Mutating an Antibody Against a DUF2642 Protein

The target is a DUF2642 domain-containing protein from Paenibacillaceae.

Target sequence: MYQPSNISPVQSNPVQIQTVSAIDPYVVEALMRLTGRCVLLETTRGAIEGSIIDVKPDHVLLQLHSRQACVRIAEIVWTMPL

Starting antibody Fv, numbered sequentially along each chain: VH: QVQLQESGPGLVKPSETLSLTCTVSGFSFTNLYIHWVRQAPGKGLEWLGVIDLDGDTDYNTPFTSRLTISVDTSKNQFSLKLSSVTAADTAVYYCARERVRALAHWGQGTLVTVSS VL: EIVLTQSPDFQSVTPKEKVTITCRASQSVGDNLHWYQQKPDQSPKLLIKHASNLASGIPSRFSGSGSGTDFTLTINSLEAEDAATYYCQQTNNDPSTFGQGTKLEIK

Computed backbone of the complex, before any changes:
Amino acid sequence: MYQPSNISPVQSNPVQIQTVSAIDPYVVEALMRLTGRCVLLETTRGAIEGSIIDVKPDHVLLQLHSRQACVRIAEIVWTMPL
Amino acid sequence: QVQLQESGPGLVKPSETLSLTCTVSGFSFTNLYIHWVRQAPGKGLEWLGVIDLDGDTDYNTPFTSRLTISVDTSKNQFSLKLSSVTAADTAVYYCARERVRALAHWGQGTLVTVSS
Amino acid sequence: EIVLTQSPDFQSVTPKEKVTITCRASQSVGDNLHWYQQKPDQSPKLLIKHASNLASGIPSRFSGSGSGTDFTLTINSLEAEDAATYYCQQTNNDPSTFGQGTKLEIK
């Protein structure tokens, strides 16, 4: 009885999935210029009004009356200063 | 075009509850803040409180035990109830819509007289 | 509670002249100070928001200035229709408060 040569199973590496960001730096820059200002943000789920506190590549932090809202930039249709 | 209209009885007896309704139309916002402000005859403006569409409220300190502000989103109506009223509560009552802290739109006001 | 003190309480003014009304806060309110005009038997009307921003539909003869504790409403050339009571309001701290009002009359 002979043993066949040792053949190691091919070790597959997991497929590396890289997230492609749909960030538009021109939109981000436009929103950053409104930091500290009162704005209307028309979102896909309705209009929201507040003061821009901070802008990140994927969201805007908005000061409302007594609380803050994190609004995804991808959900913003248009904006205007108030 | 946001429009506000106050309604309610013009006369309320002492010790009873004052009850008013503010009907709001022409809005499509996900955040809406309605304030109540009153003005005694010949006097200045007094802030009473604020409510949002979720029913979260904040009241002026002297009124915290007597004042209830509420919302019925199915009717676009905001309500004010002030219990245990006295002659000092005689005033014109306004509802007003906030636009980023400033009161941009006001109802016409309704006079409530507290008298026997 | 933040107290707002307006000055003067009352002023009689000749048309075409400049009018200045002040509002002093008992502590800093940043720029969260707003001005309203109220004519007899009418609701208040927003004039100036956030200390210096002219509200929609308000004539350019109205202006506001200041920040922190000292604020000014200016009417550069008074018109007859400007006879009214003017109120400042702070919205920086709860509870929101109003000044006692300044009544302007036309001579």
């Amino acid at each position: 009885m002979y043993q066949p040569s040792n053949i190691s199973p091919v070790q597959s590496n997991p497929v590396q999935i890289q997230t492609v960001s749909a960030i538009d730096p021109y939109v981000v820059e436009a929103l950053m210029r409104l930091t500290g200002r009162c704005v209307l943000l028309e979102t896909t789920r309705g209009a929201i009004e507040g003061s821009i506190i901070d802008v990140k590549p994927d969201h805007v932090l908005l000061q409302l009356h007594s609380r803050q809202a994190c609004v995804r930039i991808a959900e913003i249709v248009w904006t205007m200063p108030l | 075009q946001v429009q506000l209209q106050e309604s309610g009885p013009g006369l309320v007896k002492p010790s009873e509850t004052l009850s008013l309704t503010c009907t709001v139309s022409g809005f499509s916002f996900t955040n809406l803040y309605i304030h109540w402000v009153r003005q005694a005859p010949g006097k200045g403006l007094e802030w009473l409180g604020v409510i949002d569409l979720d029913g979260d409220t904040d009241y002026n300190t002297p009124f915290t035990s007597r004042l209830t502000i509420s919302v019925d989103t199915s009717k676009n109506q905001f309500s004010l109830k002030l219990s245990s009223v006295t002659a000092a509560d005689t005033a014109v009552y306004y509802c007003a819509r906030e636009r980023v802290r400033a009161l941009a739109h006001w109802g016409q006001g309704t006079l409530v007289t507290v008298s026997s | 509670e933040i107290v707002l003190t307006q000055s003067p309480d009352f002023q009689s003014v000749t048309p075409k002249e400049k009018v200045t009304i002040t509002c002093r806060a008992s502590q800093s309110v940043g720029d969260n100070l707003h001005w309203y005009q109220q004519k007899p038997d009418q609701s208040p009307k927003l004039l100036i928001k956030h200390a210096s921003n002219l509200a929609s539909g308000i004539p350019s003869r109205f202006s506001g200035s200041g920040s922190g504790t000292d604020f000014t409403l200016t009417i550069n050339s008074l018109e007859a229709e400007d006879a009214a009571t003017y109120y400042c309001q702070q919205t920086n701290n709860d509870p929101s408060t109003f000044g006692q009002g300044t009544k302007l009359e036309i001579k």

All structures and binding effects here come from computation, not measurement.

Problem: What does heavy-chain F29→L + T30→L do to the antibody's affinity for the target?

Solution: It raises predicted affinity greatly, and this mutant becomes the incumbent, the design on which further mutations are made. Heavy-chain L29 lies against target A47 and E49, as the phenylalanine did. Heavy-chain L30 gives up threonine's side-chain hydrogen bond to target A47 but keeps the backbone pairing with it, and its packing spreads from G46 to R45 and A47. Nonpolar coverage may suit this strand better than a hydroxyl does, though neither mutation is tested alone.

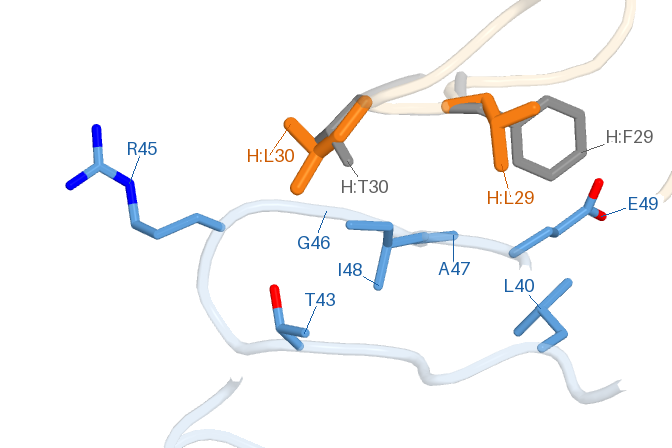
Heavy-chain F29→L + T30→L beside target R45, G46, A47 and E49, with old side chains gray, new ones orange and target residues blue. Only one of the repeated predictions is pictured each time, with dashes for its possible hydrogen bonds; the text follows the consensus of the predictions, so the two can differ.

Problem: Does heavy-chain S28→G + Y33→A + R99→V leave binding unchanged?

Solution: No, predicted binding goes down sharply. In the incumbent, heavy-chain S28 only grazes target A47, but heavy-chain Y33 rests on target H65, and heavy-chain R99 forms a salt bridge with target E49 while leaning on L82. The mutant cannot be placed reliably, so we can only infer that the ring or the charge is missed.

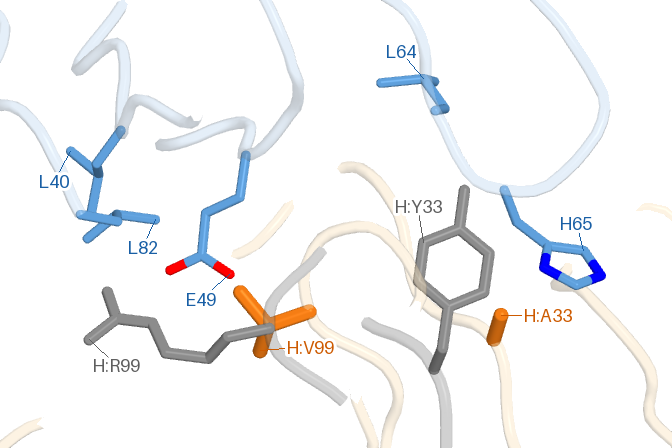
Heavy-chain Y33→A + R99→V with target E49, H65 and L82.

Problem: Relative to the incumbent, would heavy-chain N31→D + Y33→L + R97→T be expected to raise or lower binding?

Solution: Lower it, most likely by a lot. Heavy-chain N31 normally hydrogen-bonds to the backbone of target E49, heavy-chain R97 pairs with that glutamate's charge, and heavy-chain Y33 meets target H65. No dependable arrangement emerges for the mutant. Adding an acid while removing a base plausibly makes the antibody less welcoming to E49.

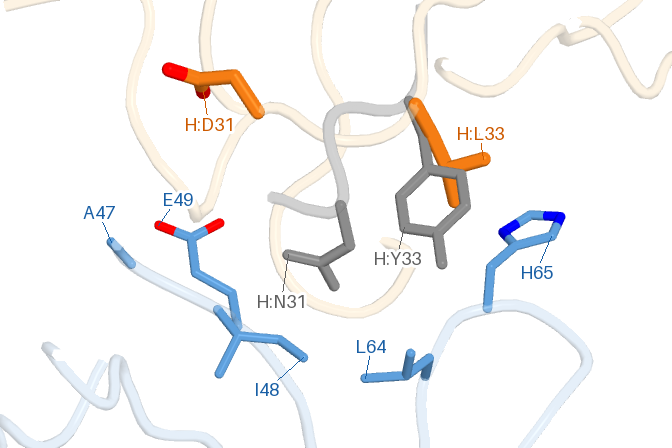
Heavy-chain N31→D + Y33→L, laid onto the incumbent's pose, near target I48, E49, L64 and H65.

Problem: May I ask whether heavy-chain D54→K + D56→W + light-chain K49→L is bad news for binding?

Solution: Yes, it is predicted to be bad news. Heavy-chain W56 lies against target S66 and R67 but cannot replace the aspartate's salt bridge to R67. The other mutated positions lose faint contacts, while heavy-chain R99 leaves target L82 and heavy-chain V100 leaves target E49 and G50. The positive R67 may prefer acidic neighbors.

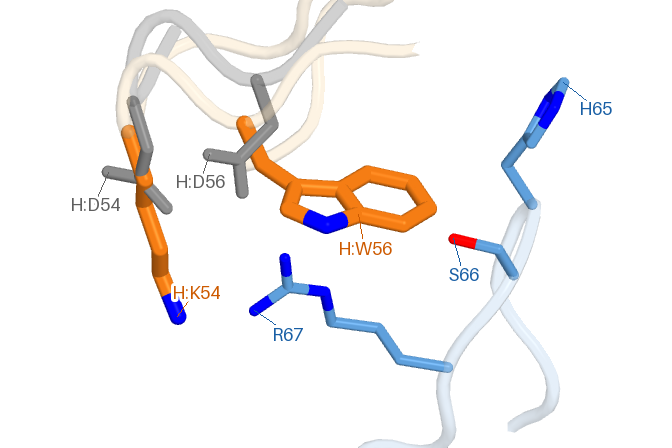
Heavy-chain D54→K + D56→W beside target H65, S66 and R67.

Problem: What happens to binding when the antibody carries heavy-chain D56→T + V100→T + R101→T?

Solution: Modelled binding deteriorates badly. The salt bridge from heavy-chain 56 to target R67 goes, as does the glancing contact of heavy-chain 101 with target H65. Heavy-chain V100 covered target C38, E49 and G50, whereas threonine keeps only C38. The two side chains are similar in shape, so polarity may be part of the trouble.

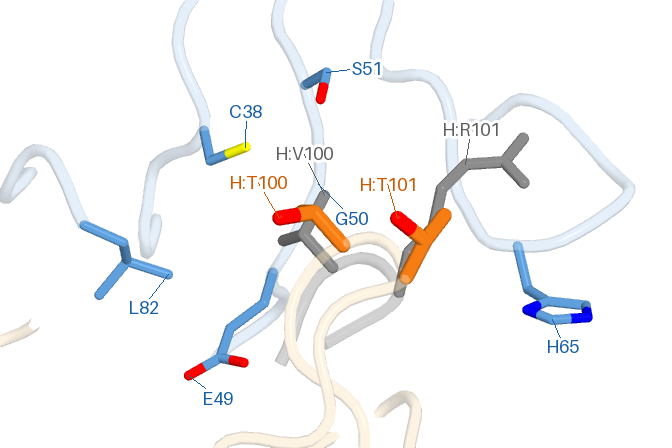
Heavy-chain V100→T + R101→T with target C38, E49, G50 and H65.

Problem: What does heavy-chain D56→Y + R97→N do to affinity?

Solution: It lowers computed affinity. Heavy-chain Y56 merely brushes target S66 where aspartate paired with R67, and heavy-chain N97 makes no lasting contact where arginine paired with target E49. Some packing against target G50 and L82 also disappears. Neutral side chains seem poor substitutes for these matched charges.

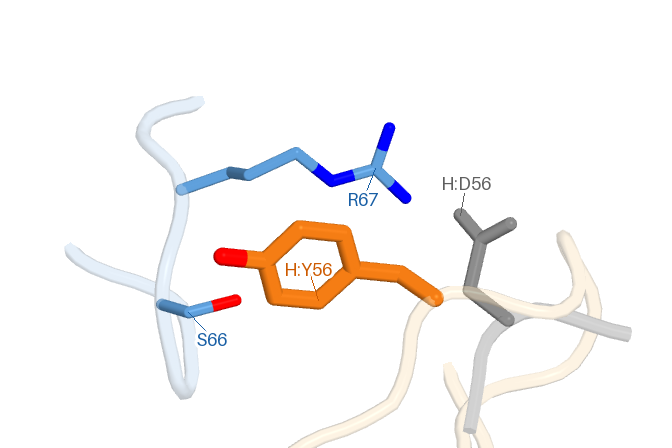
Heavy-chain D56→Y beside target S66 and R67.

Problem: Does heavy-chain L30→T + V100→T leave binding unchanged?

Solution: No, predicted binding falls steeply. In the incumbent, the leucine covers target R45 through A47, and the valine covers target C38, E49 and G50. Putting a hydroxyl into each nonpolar contact may be costly, but without a trustworthy model of the bound mutant we cannot see what gives way.

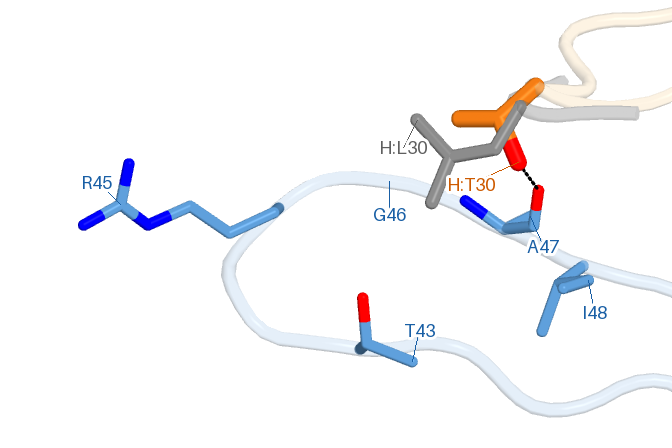
Heavy-chain L30→T near target R45, G46 and A47.

Problem: Would heavy-chain E98→V + V100→M be expected to raise or lower binding relative to the incumbent?

Solution: Lower it, most likely severely. Heavy-chain E98 touches and hydrogen-bonds to target H65, and a valine side chain cannot make that bond. Methionine keeps heavy-chain 100 nonpolar but may be too long for the spot by target C38 and G50. This is inference, since the mutant's placement is uncertain.

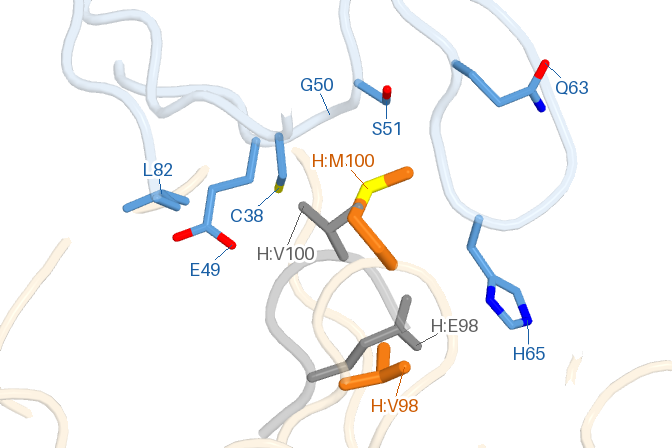
Heavy-chain E98→V + V100→M with target C38, E49, G50 and H65.

Problem: Is heavy-chain L30→T + V100→N bad news for binding?

Solution: Yes, very bad news by prediction. Heavy-chain T30 regains its side-chain hydrogen bond to target A47 but loses R45. Heavy-chain N100 keeps target C38 and hydrogen-bonds to S51, yet lets go of E49 and G50. Polar groups must shed water to bind, so these new bonds may not repay the lost packing.

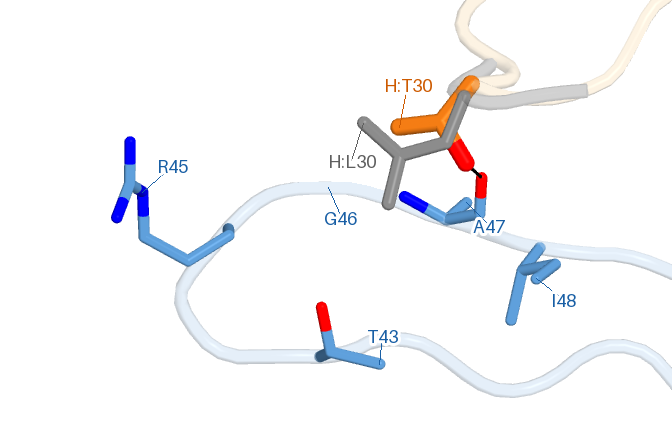
Heavy-chain L30→T alongside target T43 and R45 through I48.

Problem: What happens to binding with heavy-chain L30→T + R101→T?

Solution: Binding is expected to deteriorate. Heavy-chain T30 recovers its hydroxyl's bond to target A47, but its packing shrinks to G46, and heavy-chain T101 loses arginine's light touch on target H65. The drop is milder than when T30 accompanies a polar residue at heavy-chain 100, which suggests that the valine matters.

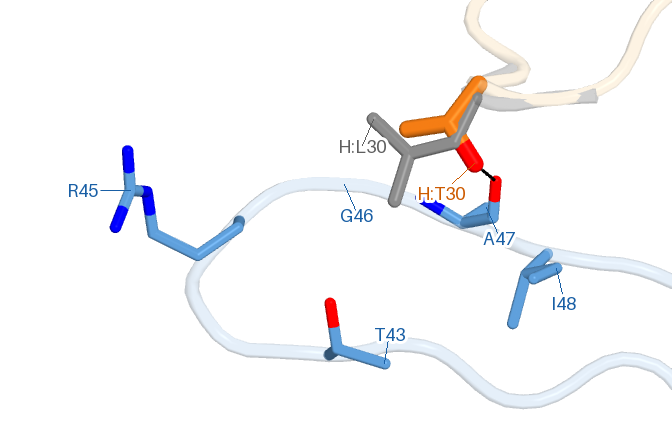
Heavy-chain L30→T with target R45, G46, A47 and I48.

Problem: What does heavy-chain R99→Y + light-chain K49→I do to affinity?

Solution: It lowers predicted affinity greatly. Heavy-chain Y99 still touches target E49, but without a salt bridge, and neither mutated position now reaches target L82. Heavy-chain V100 also slips off target E49 and G50, although heavy-chain R101 settles against target H65. A rigid ring may fit here less well than a flexible polar side chain.

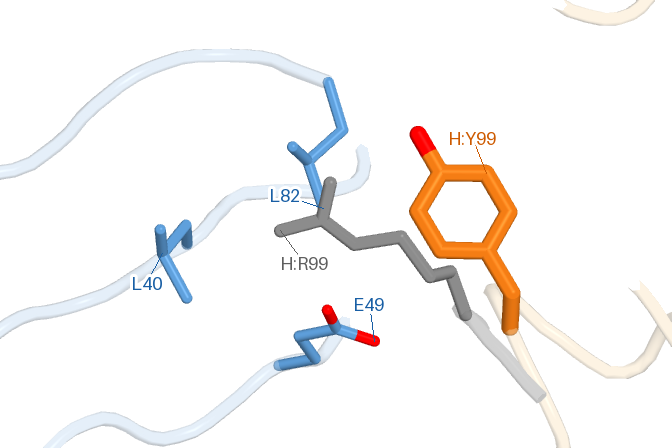
Heavy-chain R99→Y among target L40, E49 and L82.

Problem: Does heavy-chain L29→R + R99→Q + R101→K leave binding unchanged?

Solution: No, predicted binding goes up, and this mutant becomes the incumbent. Heavy-chain R29 keeps the packing against target A47 and E49 and adds a salt bridge to E49. Heavy-chain Q99 trades its own bridge to that glutamate for a hydrogen bond, still resting against target E49 and L82. Heavy-chain K101 lies against target H65 and bonds to its backbone, while heavy-chain L30 now reaches target I48. Moving a positive charge to another position around E49 may help, but the mutations arrive together and none can claim the gain.

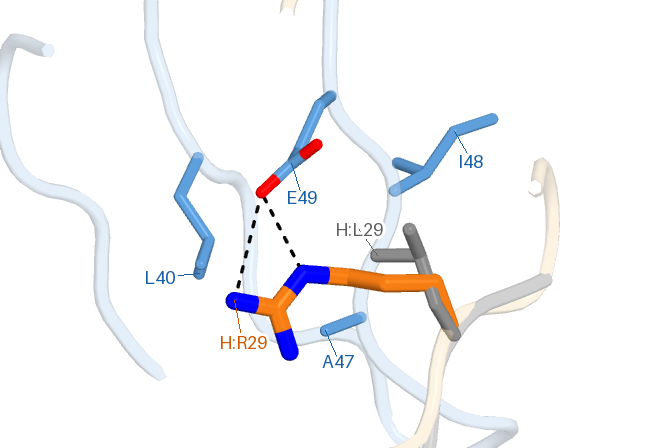
Heavy-chain L29→R near target L40, A47, I48 and E49.

Problem: Relative to this incumbent, would heavy-chain L30→T + Q99→K be expected to raise or lower binding?

Solution: Lower it, most likely by a wide margin. The leucine spanned target R45 through I48, and the glutamine hydrogen-bonded to target E49. Lysine could in principle pair with that glutamate, but no reliable bound structure emerges, so contacts cannot tell us how to divide the loss.

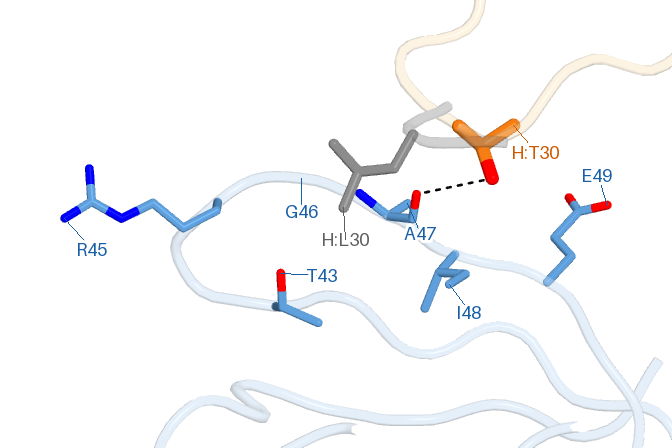
Heavy-chain L30→T beside target R45 through E49.

Problem: Might I ask whether heavy-chain R29→K + L30→T + light-chain K49→E is bad news for binding?

Solution: Yes, the computed loss is large. Heavy-chain K29 lacks arginine's bridge to target E49 despite its charge, and heavy-chain T30 retains only packing with target A47. Light-chain E49 loses lysine's hydrogen bond to the backbone of target L82 and just skims target C38. The antibody shifts, with heavy-chain Q99 moving from target E49 to C38, perhaps because several anchors weaken at once.

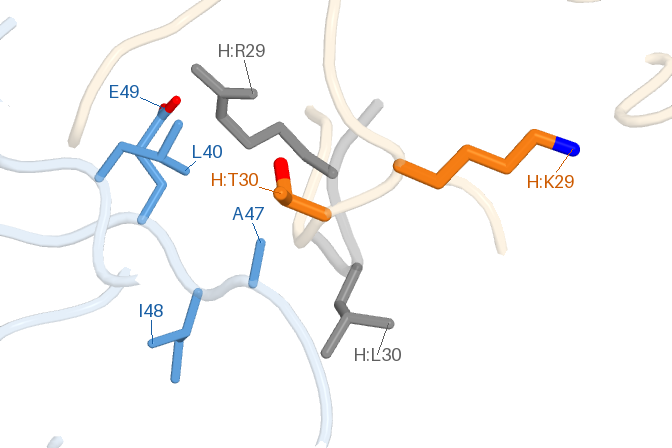
Heavy-chain R29→K + L30→T near target A47, I48 and E49, with the incumbent laid onto the mutant's pose.

Problem: What happens to binding when the antibody carries heavy-chain L30→W + R97→Y?

Solution: Predicted binding deteriorates sharply. Tyrosine cannot reproduce the salt bridge from heavy-chain R97 to target E49, and tryptophan may be too bulky for leucine's place along target R45 through I48. The mutant has no convincing placement in which to check either idea.

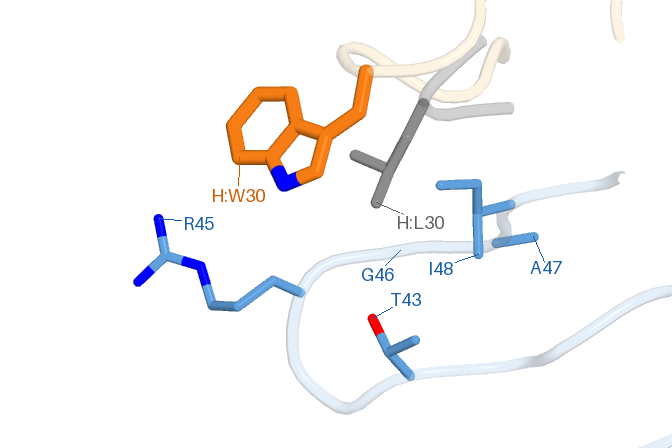
Heavy-chain L30→W with target T43 and R45 through I48.

Problem: What does heavy-chain Q99→R + K101→R do to affinity?

Solution: It lowers modelled affinity. Heavy-chain R99 restores a salt bridge to target E49 and keeps L82, but no longer lies snugly against the glutamate. Heavy-chain R101 keeps the backbone bond to target H65 without lysine's packing. Since heavy-chain R29 stays in place, the glutamine and lysine appear to contribute as a pair, possibly through a closer fit.

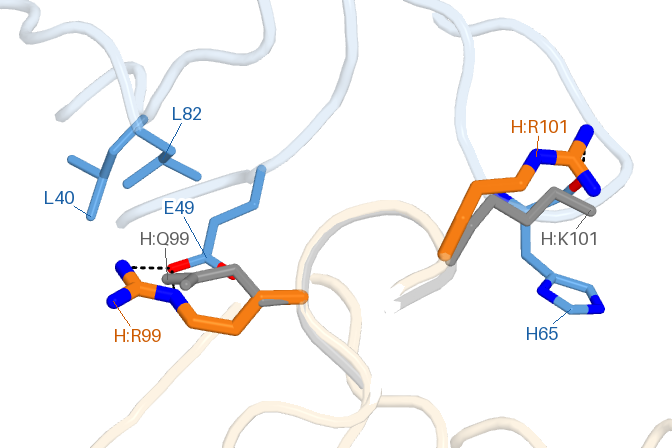
Heavy-chain Q99→R + K101→R with target E49, H65 and L82.

The best design overall carries heavy-chain F29→R + T30→L + R99→Q + R101→K. It is predicted to bind far better than the start, with moderate confidence in its modelled interface.

Final sequence: VH: QVQLQESGPGLVKPSETLSLTCTVSGFSRLNLYIHWVRQAPGKGLEWLGVIDLDGDTDYNTPFTSRLTISVDTSKNQFSLKLSSVTAADTAVYYCAREQVKALAHWGQGTLVTVSS VL: EIVLTQSPDFQSVTPKEKVTITCRASQSVGDNLHWYQQKPDQSPKLLIKHASNLASGIPSRFSGSGSGTDFTLTINSLEAEDAATYYCQQTNNDPSTFGQGTKLEIK

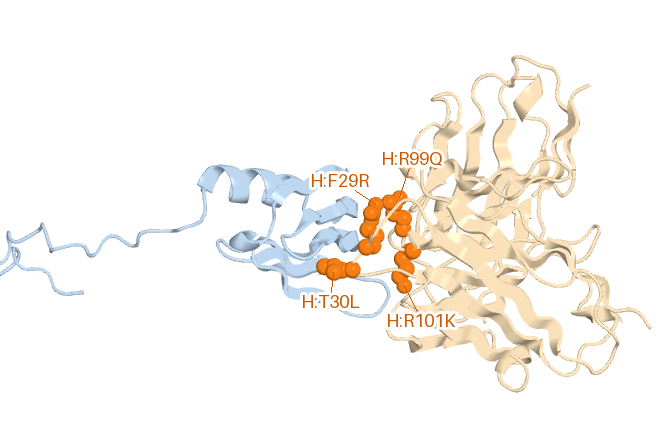
The whole final complex, with the target pale blue, the antibody pale orange and side chains that differ from the start as orange spheres.

What, then, does this target want from a binder? The predictions favor a medium-sized nonpolar side chain, leucine, at heavy-chain 30, covering target R45 through I48 while the backbones pair at A47. They also favor a compact valine at heavy-chain 100, over target C38, E49 and G50. Target E49 is the polar hub, met by heavy-chain arginines at 29 and 97, glutamine at 99 and, at its backbone, asparagine at 31. Heavy-chain Y33, E98 and K101 supply packing and hydrogen bonds around target H65, while light-chain K49 and H50 meet target L82 and C38, respectively.

The predictions disfavor mutants that put threonine at heavy-chain 30, make 100 polar, add bulk at either, or remove the ring at 33 or the charge at 97. Those replacing heavy-chain D56 also fare poorly, although its bridge to target R67 is not among the final contacts. All these lessons come from combined mutations, but together they argue against giving up close packing merely to add a hydrogen bond or salt bridge.